# Designing a minibinder against a thioredoxin-dependent peroxiredoxin

The target is a thioredoxin-dependent peroxiredoxin from the Patescibacteria group.

Target sequence: MPPKKLLTVGSRAPSFTLKDAAGNAVSLKDFRGKKSVVLIFYPGDMTPGCTMQLCAIRDDWRKFAGTAVYGVNHADADSHNKFAKKFGLPFPLLIDKGKKVSARYGAIKQFFKARIIKRTVVGIGKDGRIFFLRRGMPKNSDILKAVASIV

Starting minibinder: SEKEFRKALAKAAKRAVSLIRKGASKKEIDKAIENFARILLKNEQYYDPEVEGYMAEIREEYKKANQ

Predicted structure:
């Protein structure tokens, strides 16, 4: 296994295949040459900060037209379905069992053997390279500005 | 509840720090740290600077004890 790599804007995005709550496989490679992808790594469903962040994306959903958006954490399909239904989230939540993809994207705060997902937003262009990388909860305007700049 | 979470987390942090400082076995220390992490991961909605402070204290004491 290669050593953990520090990701920056311009880095090649780590590959992944994860299932959404409906069981559909979502692979990064399926967007190559087709769509930009925004991944929102968040520590847990139904948490106040995560709810606020994902609802902000929902509220601006029309502005994300043409961009694939996914929430990512380790919760199972039942948890994701309940979260998305309760708050009307219009984008899928992916199941990162074991937090492995979150770790590849550096979205982990390690505490001994425990992994806590750090809020992180990653934008990946059609070329498979990272064009946006922010810890925390960046404003939608910052994300959208970055998406617009890579056309 | 948030009050119950904060009381339980503080107690778990104190336990882990105490065991580290007195040089308890690796097994006892690991179990105490795992218990702290379990409480935190079940209550991630309350994650804030206070929680980060406990994590930092445990990490610092563990580092000192293993120098």
């Amino acid at each position: 296994m290669p050593p953990k790599k520090l990701l920056t804007v311009g880095s090649r995005a780590p590959s992944f295949t994860l299932k959404d709550a409906a069981g559909n496989a979502v692979s990064l490679k399926d967007f190559r040459g087709k769509k930009s992808v925004v991944l929102i790594f968040y520590p847990g469903d139904m948490t106040p900060g995560c709810t606020m962040q994902l609802c902000a994306i929902r509220d601006d959903w029309r502005k994300f037209a043409g961009t694939a958006v996914y929430g990512v954490n380790h919760a199972d399909a039942d948890s994701h379905n309940k979260f998305a239904k309760k708050f009307g989230l219009p984008f899928p939540l992916l199941i990162d069992k074991g937090k492995k993809v979150s770790a590849r994207y550096g979205a982990i705060k390690q505490f001994f053997k425990a992994r806590i997902i750090k809020r992180t937003v990653v934008g990946i262009g059609k070329d498979g390279r990272i064009f946006f990388l922010r810890r925390g909860m960046p404003k939608n305007s910052d994300i959208l500005k970055a998406v617009a700049s890579i056309v | 509840s948030e009050k119950e979470f904060r009381k339980a987390l503080a107690k778990a942090a104190k336990r882990a720090v105490s065991l580290i400082r007195k040089g308890a076995s690796k097994k006892e220390i690991d179990k105490a740290i795992e218990n702290f992490a379990r409480i935190l991961l079940k209550n991630e909605q309350y994650y804030d600077p206070e929680v980060e402070g406990y994590m930092a204290e445990i990490r610092e004491e563990y580092k000192k004890a293993n120098q």

All structures and outcomes described here are computed predictions, and none has been measured in an experiment.

## Helices 2 and 3 and the loop between them

Step 1 applies E44R/I58V to the starting design. Binder E44, in helix 2, rests against target P43, and I58, in helix 3, lies on target F111 and F112. Predicted binding is much weaker, and the starting design stays as the current lead. The variant cannot be placed on the target with confidence, so the effects of reversing one charge and shortening one hydrophobic side chain remain unclear.

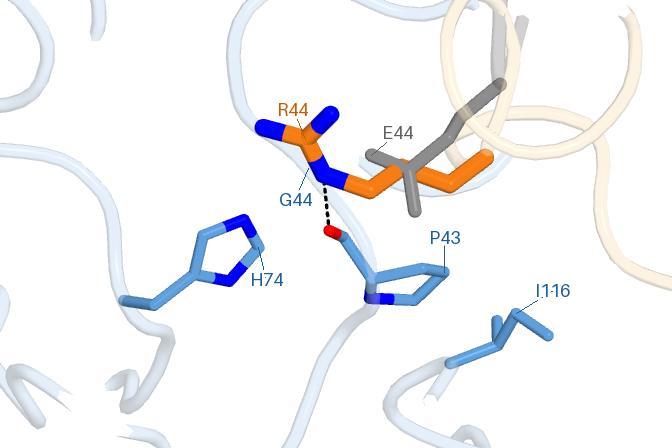
E44R near target P43, G44, H74 and I116, with the old side chain in gray, the new one in orange and target residues in blue. Throughout, dashed lines are the polar contacts of just the one model drawn; the description keeps to bonds found in a majority of the models.

Step 2 is R59E, in helix 3. The arginine hydrogen-bonds to the backbone of target Q110 and sits near the similarly charged target K109. The variant is superior by the score and becomes the current lead. E59 forms a salt bridge with K109 and leans on target F111, while binder E44 leaves target P43. Turning a repulsion into an attraction probably outweighs the lost hydrogen bond.

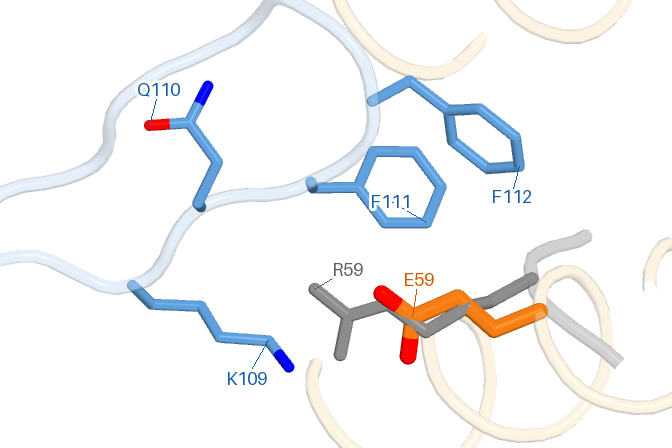
R59E beside target K109, Q110, F111 and F112.

Step 3 combines A37E/D48E. A37, in helix 2, only grazes target F111 and A114, and D48, in the loop, has no lasting contact. Predicted binding is much stronger, so both substitutions join the current lead. E37 lies against target F111, K113 and A114 and hydrogen-bonds to the backbone of the latter two. E48, one methylene longer than aspartate, reaches target R119 for a salt bridge. Binder Q45 also gains contact with target G44 and a backbone hydrogen bond to target T47, where binder Y46 now settles too. Extra reach plausibly helps at both positions, though their shares cannot be separated.

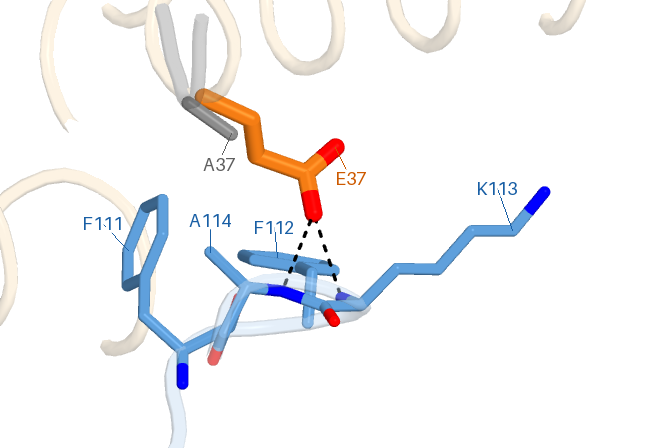
A37E beside target F111, F112, K113 and A114.

## Helix 2 along target K113 to I116

Step 4 tests L40I, where the leucine sits against target I116. The result is inferior by the score, and leucine stays. I40 still meets I116, and binder E34 gains a salt bridge with target K113, but binder L41 and E44 both lose I116. Isoleucine branches closer to the backbone, which may disturb how its neighbours fit.

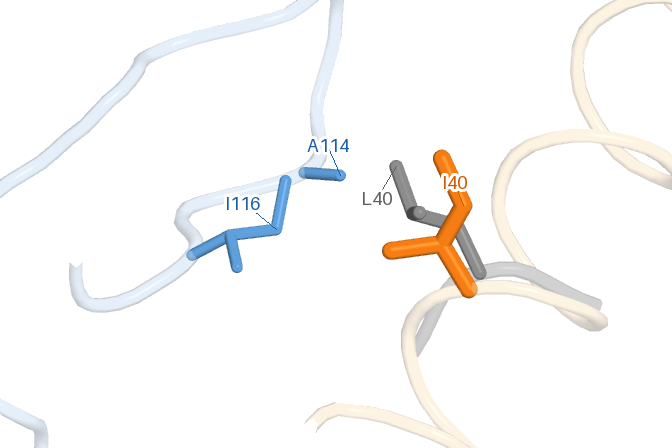
L40I beside target A114 and I116.

Step 5 makes E37R/E44Q. E37 holds the target backbone at K113 and A114 and touches F111. In the current lead, E44 lies against target H74 and I116, hydrogen-bonds to H74 and pairs with K99. This design is far inferior by the score and is dropped. R37 keeps only A114. Q44 retains its packing, but loses the hydrogen bond to H74 and trades the K99 salt bridge for a hydrogen bond. Binder E52 gains contact with target K109. Removing two negative charges near target lysines is a likely cost.

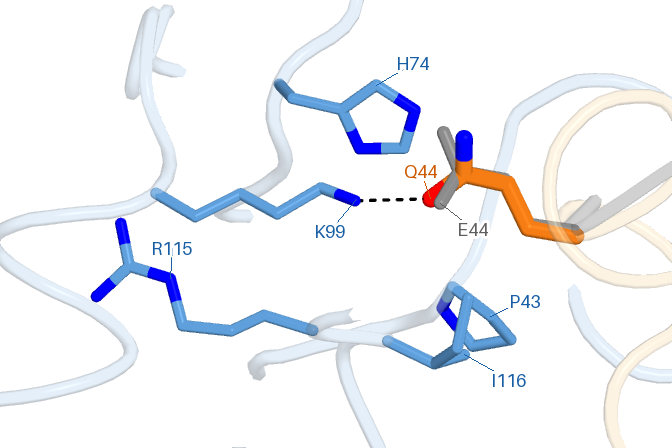
E44Q among target P43, H74, K99, R115 and I116.

## The loop and its flanking residues

Step 6 introduces L41E/Y47S. L41, in helix 2, covers target A114 and I116, while the loop residue Y47 spans target P43, K109 and I116. Predicted binding weakens sharply, and neither substitution is kept. E41 touches only A114, and S47 merely brushes target P43 and R119. Binder E44 also loses I116, and binder E52 loses its salt bridge with target K118. Stripping nonpolar cover from I116 is a plausible cause.

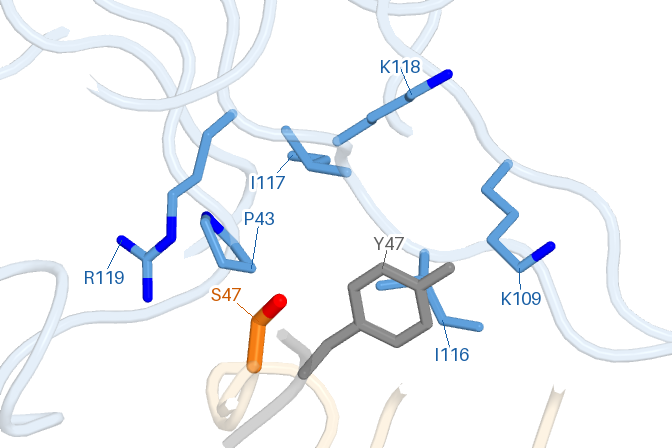
Y47S among target P43, K109, I116, K118 and R119.

Step 7 pairs Y46F/E48N. Y46, at the end of helix 2, rests on target T47, and E48 pairs with target R119. By the score, the variant is far inferior to the current lead. F46 hardly reaches T47, and the neutral N48 holds no stable contact. Binder Y47 loses target P43 and K109, and binder E44 stops packing against target H74, although binder E34 finds target K113. The missing salt bridge probably matters, and the tyrosine hydroxyl may too.

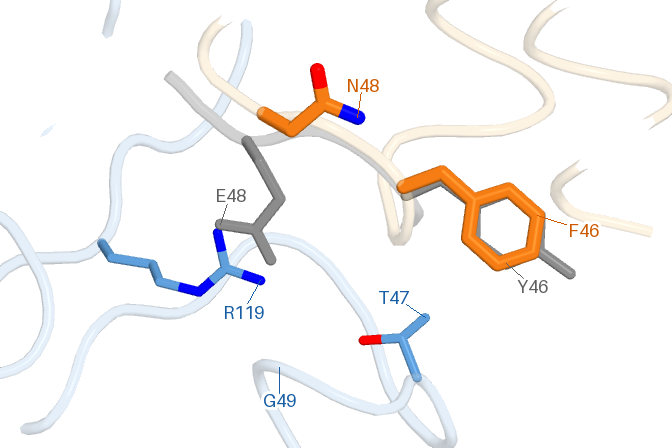
Y46F/E48N near target T47, G49 and R119.

Step 8 tries Y47W/E52Q. Y47 lies across target P43, K109 and I116, and E52, in helix 3, forms a salt bridge with target K118. Much weaker predicted binding leaves the current lead unchanged. W47 keeps P43 and I116 but not K109, and Q52 makes no lasting contact. Binder M55 gains I116 as binder L41 and E44 lose it, and E44 also stops packing against target H74. The larger ring may crowd its neighbours, while the amide gives up an ion pair.

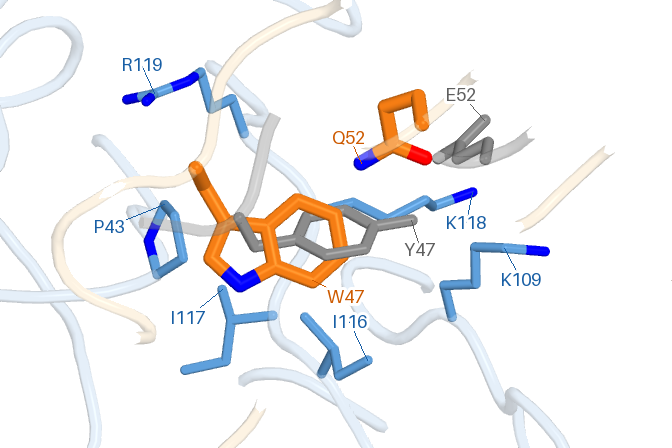
Y47W/E52Q among target P43, K109, I116, K118 and R119.

## Contacts with target F111 to A114, K118 and R119

Step 9 is E37N/E52K. E37 bonds to the target backbone at K113 and A114, and E52 pairs with target K118. The design is far inferior by the score and is set aside. N37 touches target F111 and A114 without those hydrogen bonds, and K52 finds no stable partner. Binder Q45 and Y46 also lose contacts around target G44 and T47. Asparagine is shorter and uncharged, and lysine is likely repelled by K118, so either could contribute.

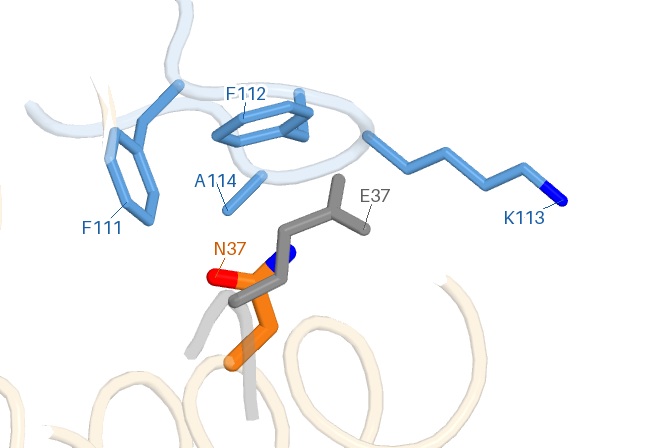
E37N beside target F111, F112, K113 and A114.

Step 10 brings E48T/I58L. E48 pairs with target R119, and I58 lies on target F111 and F112. Predicted binding is far weaker, and the pair is discarded. L58 still meets both rings, but T48 makes no lasting contact. Binder Q45 loses its backbone hydrogen bond to target T47, binder Y46 leaves that residue, and binder E52 parts from target K118. This pattern points toward the loop substitution without clearing I58L.

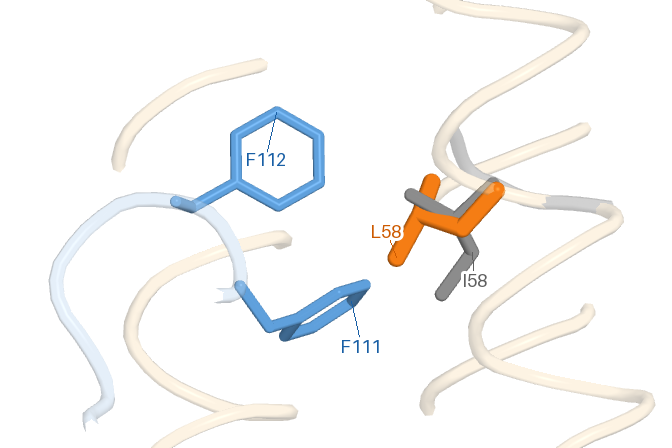
I58L beside target F111 and F112, with the old binder superimposed on the new pose.

## The edge near target T47 and the patch at F111

Step 11 makes Q45E/E50T. Q45, in helix 2, rests on target G44 and T47 and has a backbone hydrogen bond to T47. E50, in helix 3, has no lasting contact. The variant is far inferior by the score and is not kept. E45 retains the packing but loses the hydrogen bond, and T50 stays unengaged. Binder E44 stops packing against target H74, while binder Y47 gains target K118. A negative charge may sit poorly near target D45, and threonine may destabilize helix 3.

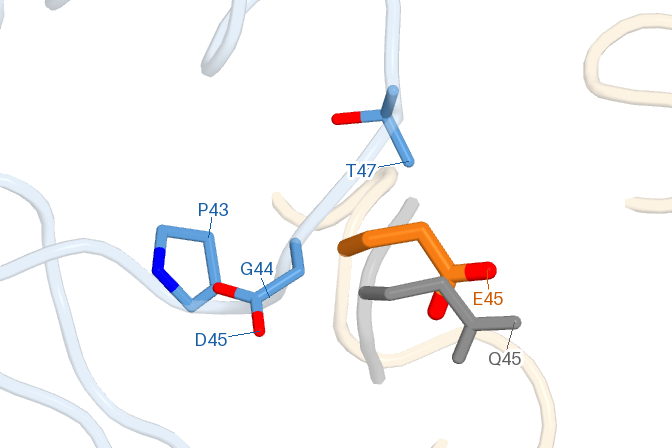
Q45E near target P43, G44, D45 and T47.

Step 12 applies I33Y/M55Q. I33, in helix 2, contacts target F112, and M55, in helix 3, lies against target K109 and F111. The current lead stands, since predicted binding drops steeply. Y33 still meets F112, while Q55 keeps only F111. Binder E37 shifts from F111 to F112, and binder Y62 loses F112. Added bulk at 33 and added polarity at 55 may each upset the fit around these rings.

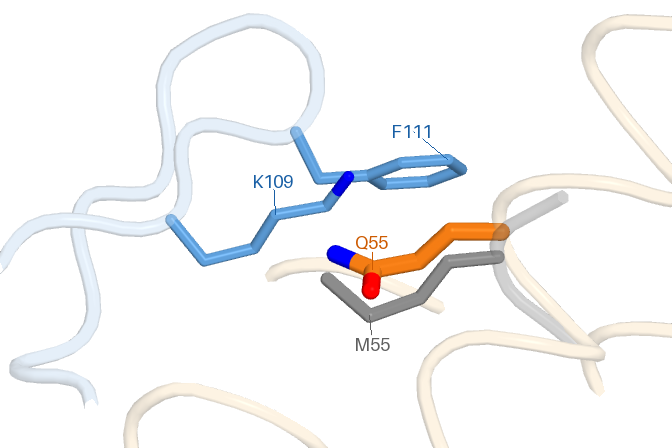
M55Q beside target K109 and F111.

Step 13 combines E44S/M55F. E44 engages target H74, K99 and I116, and M55 contacts target K109 and F111. The outcome is far inferior by the score, so both are dropped. F55 preserves the methionine's partners, and binder Y47 gains target K118, but S44 touches only I116. Serine is probably too short for H74 and lacks the charge for K99, although the rigid ring at 55 could also carry a cost.

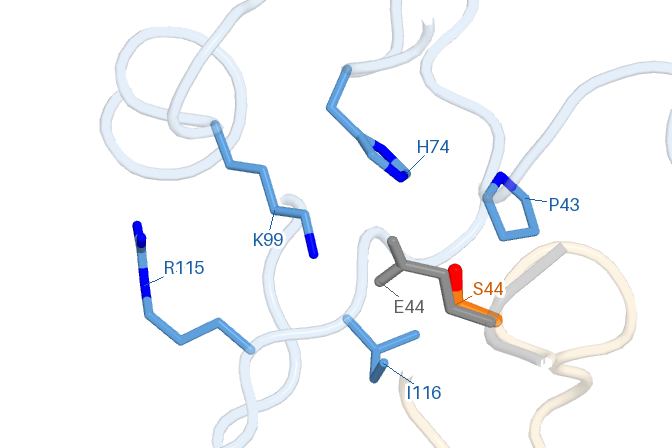
E44S among target P43, H74, K99, R115 and I116.

## Residues in and around the loop

Step 14 is E48P alone, replacing the partner of target R119. Predicted binding becomes much weaker, and glutamate stays. P48 just brushes target T47, which binder Y47 now contacts as well. Binder L41 and E44 lose target I116, and binder Q45 loses target G44. Proline removes the salt bridge and restricts the backbone. Since aspartate, asparagine and threonine also fail to engage R119, this position seems to need both charge and length.

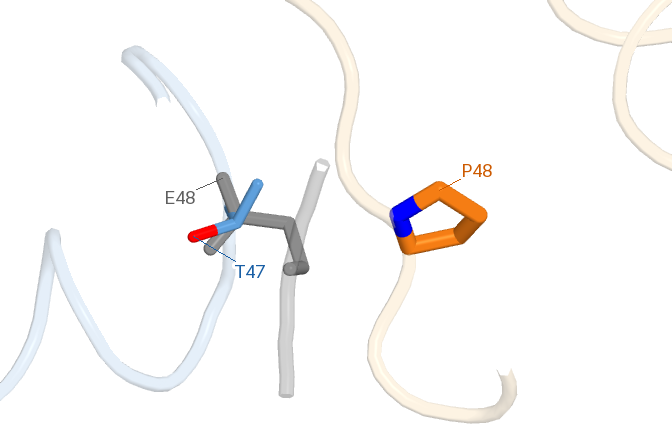
E48P near target T47, with the old binder superimposed on the new pose.

Step 15 tests E37Q/Y47N. E37 bonds to the target backbone at K113 and A114, and Y47 covers target P43, K109 and I116. By the score this pair is far inferior, and it is not carried forward. Q37 touches target F111 and A114 but hydrogen-bonds to the F111 backbone instead, while N47 only skims target R119. Binder E44 loses target I116 and its salt bridge with K99, and binder Q45 loses target G44. Glutamine apparently does not reproduce the carboxylate's bonding, and asparagine cannot supply a ring's surface.

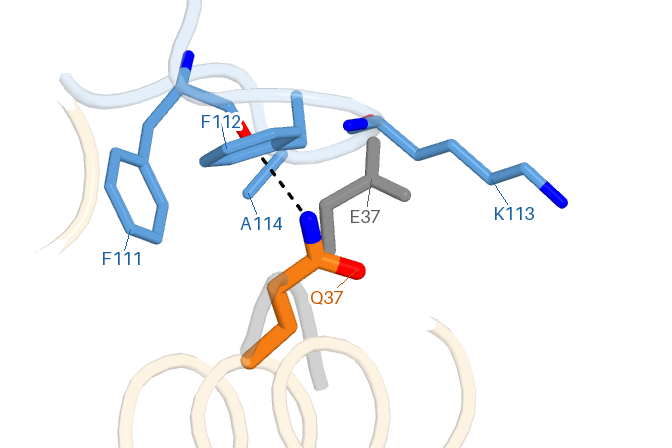
E37Q beside target F111, F112, K113 and A114.

Step 16 introduces F36L/P49E. F36, in helix 2, lies against target F111, and P49, at the start of helix 3, has no lasting contact. Predicted binding is stronger, and this becomes the current lead. L36 keeps F111, which binder L40 now reaches too, and E49 lightly touches target R135 and G136. Binder E37 gives up F111 and its hydrogen bond to target A114, and binder Y47 leaves target P43. The smaller leucine may let the helix settle, and E49 may be drawn toward R135, but these mixed changes do not clearly explain the gain.

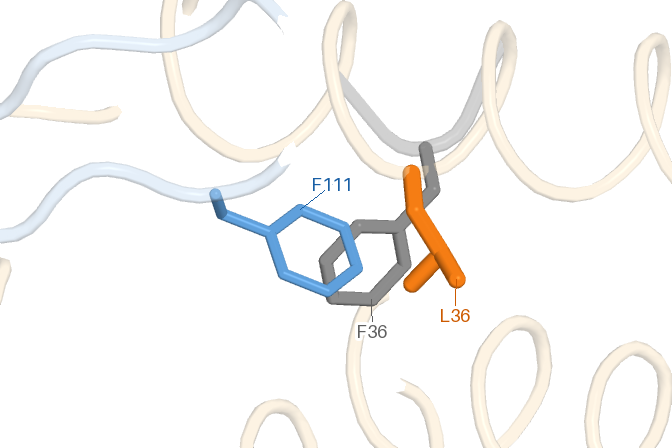
F36L beside target F111.

Step 17 makes Q45L, at the residue that rests on target G44 and T47 and has a backbone hydrogen bond to T47. The variant is far inferior by the score, so glutamine stays. L45 keeps only its packing against T47. Binder L41 loses target I116, and binder Y47 gains target K118 as binder E52 loses its salt bridge there. As with glutamate, the backbone hydrogen bond disappears, suggesting that a neutral amide best positions this end of the helix.

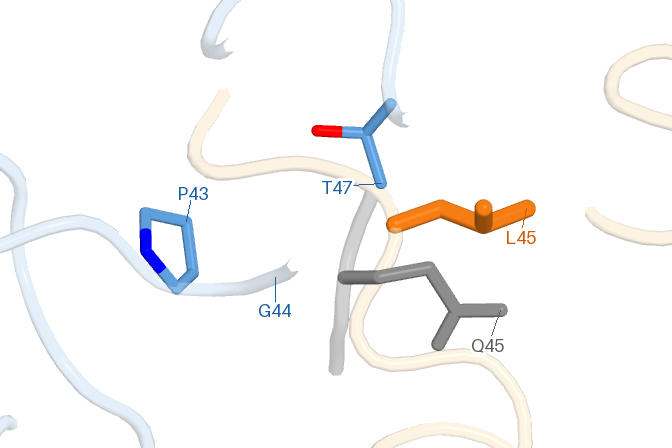
Q45L near target P43, G44 and T47.

## What the target asks of a binder

The best design comes from step 16 and carries F36L/A37E/D48E/P49E/R59E. Its interface is modelled with confidence, and its predicted binding is much stronger than that of the starting design.

Final minibinder: SEKEFRKALAKAAKRAVSLIRKGASKKEIDKAIENLERILLKNEQYYEEEVEGYMAEIEEEYKKANQ

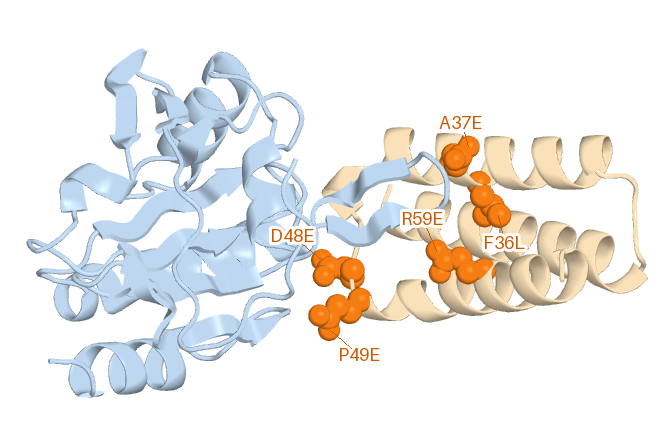
The whole final complex, with the target in pale blue, the binder in pale orange and side chains that differ from the start as orange spheres.

The predictions favor a well-fitted hydrophobic centre. Binder L36, L40, M55 and I58 surround target F111, while I33 and Y62 meet target F112. Binder L40, L41 and Y47 cover target I116, with leucine preferred over isoleucine at 40.

Around that centre, they favor glutamates facing the target's positive charges: binder E44 with target K99 and H74, E48 with R119, E52 with K118, and E59 with K109. Binder E37 adds a hydrogen bond to the backbone of target K113, while binder Q45 and Y46 hold the edge at target T47. The evidence is most direct at 40, 45, 48 and 59, each of which is also changed alone.

The predictions argue against neutralizing or reversing these glutamates, replacing Y47 with a small polar residue or a larger ring, and placing an acid or a leucine at 45. Most of that evidence comes from paired substitutions, so the individual preferences remain tentative.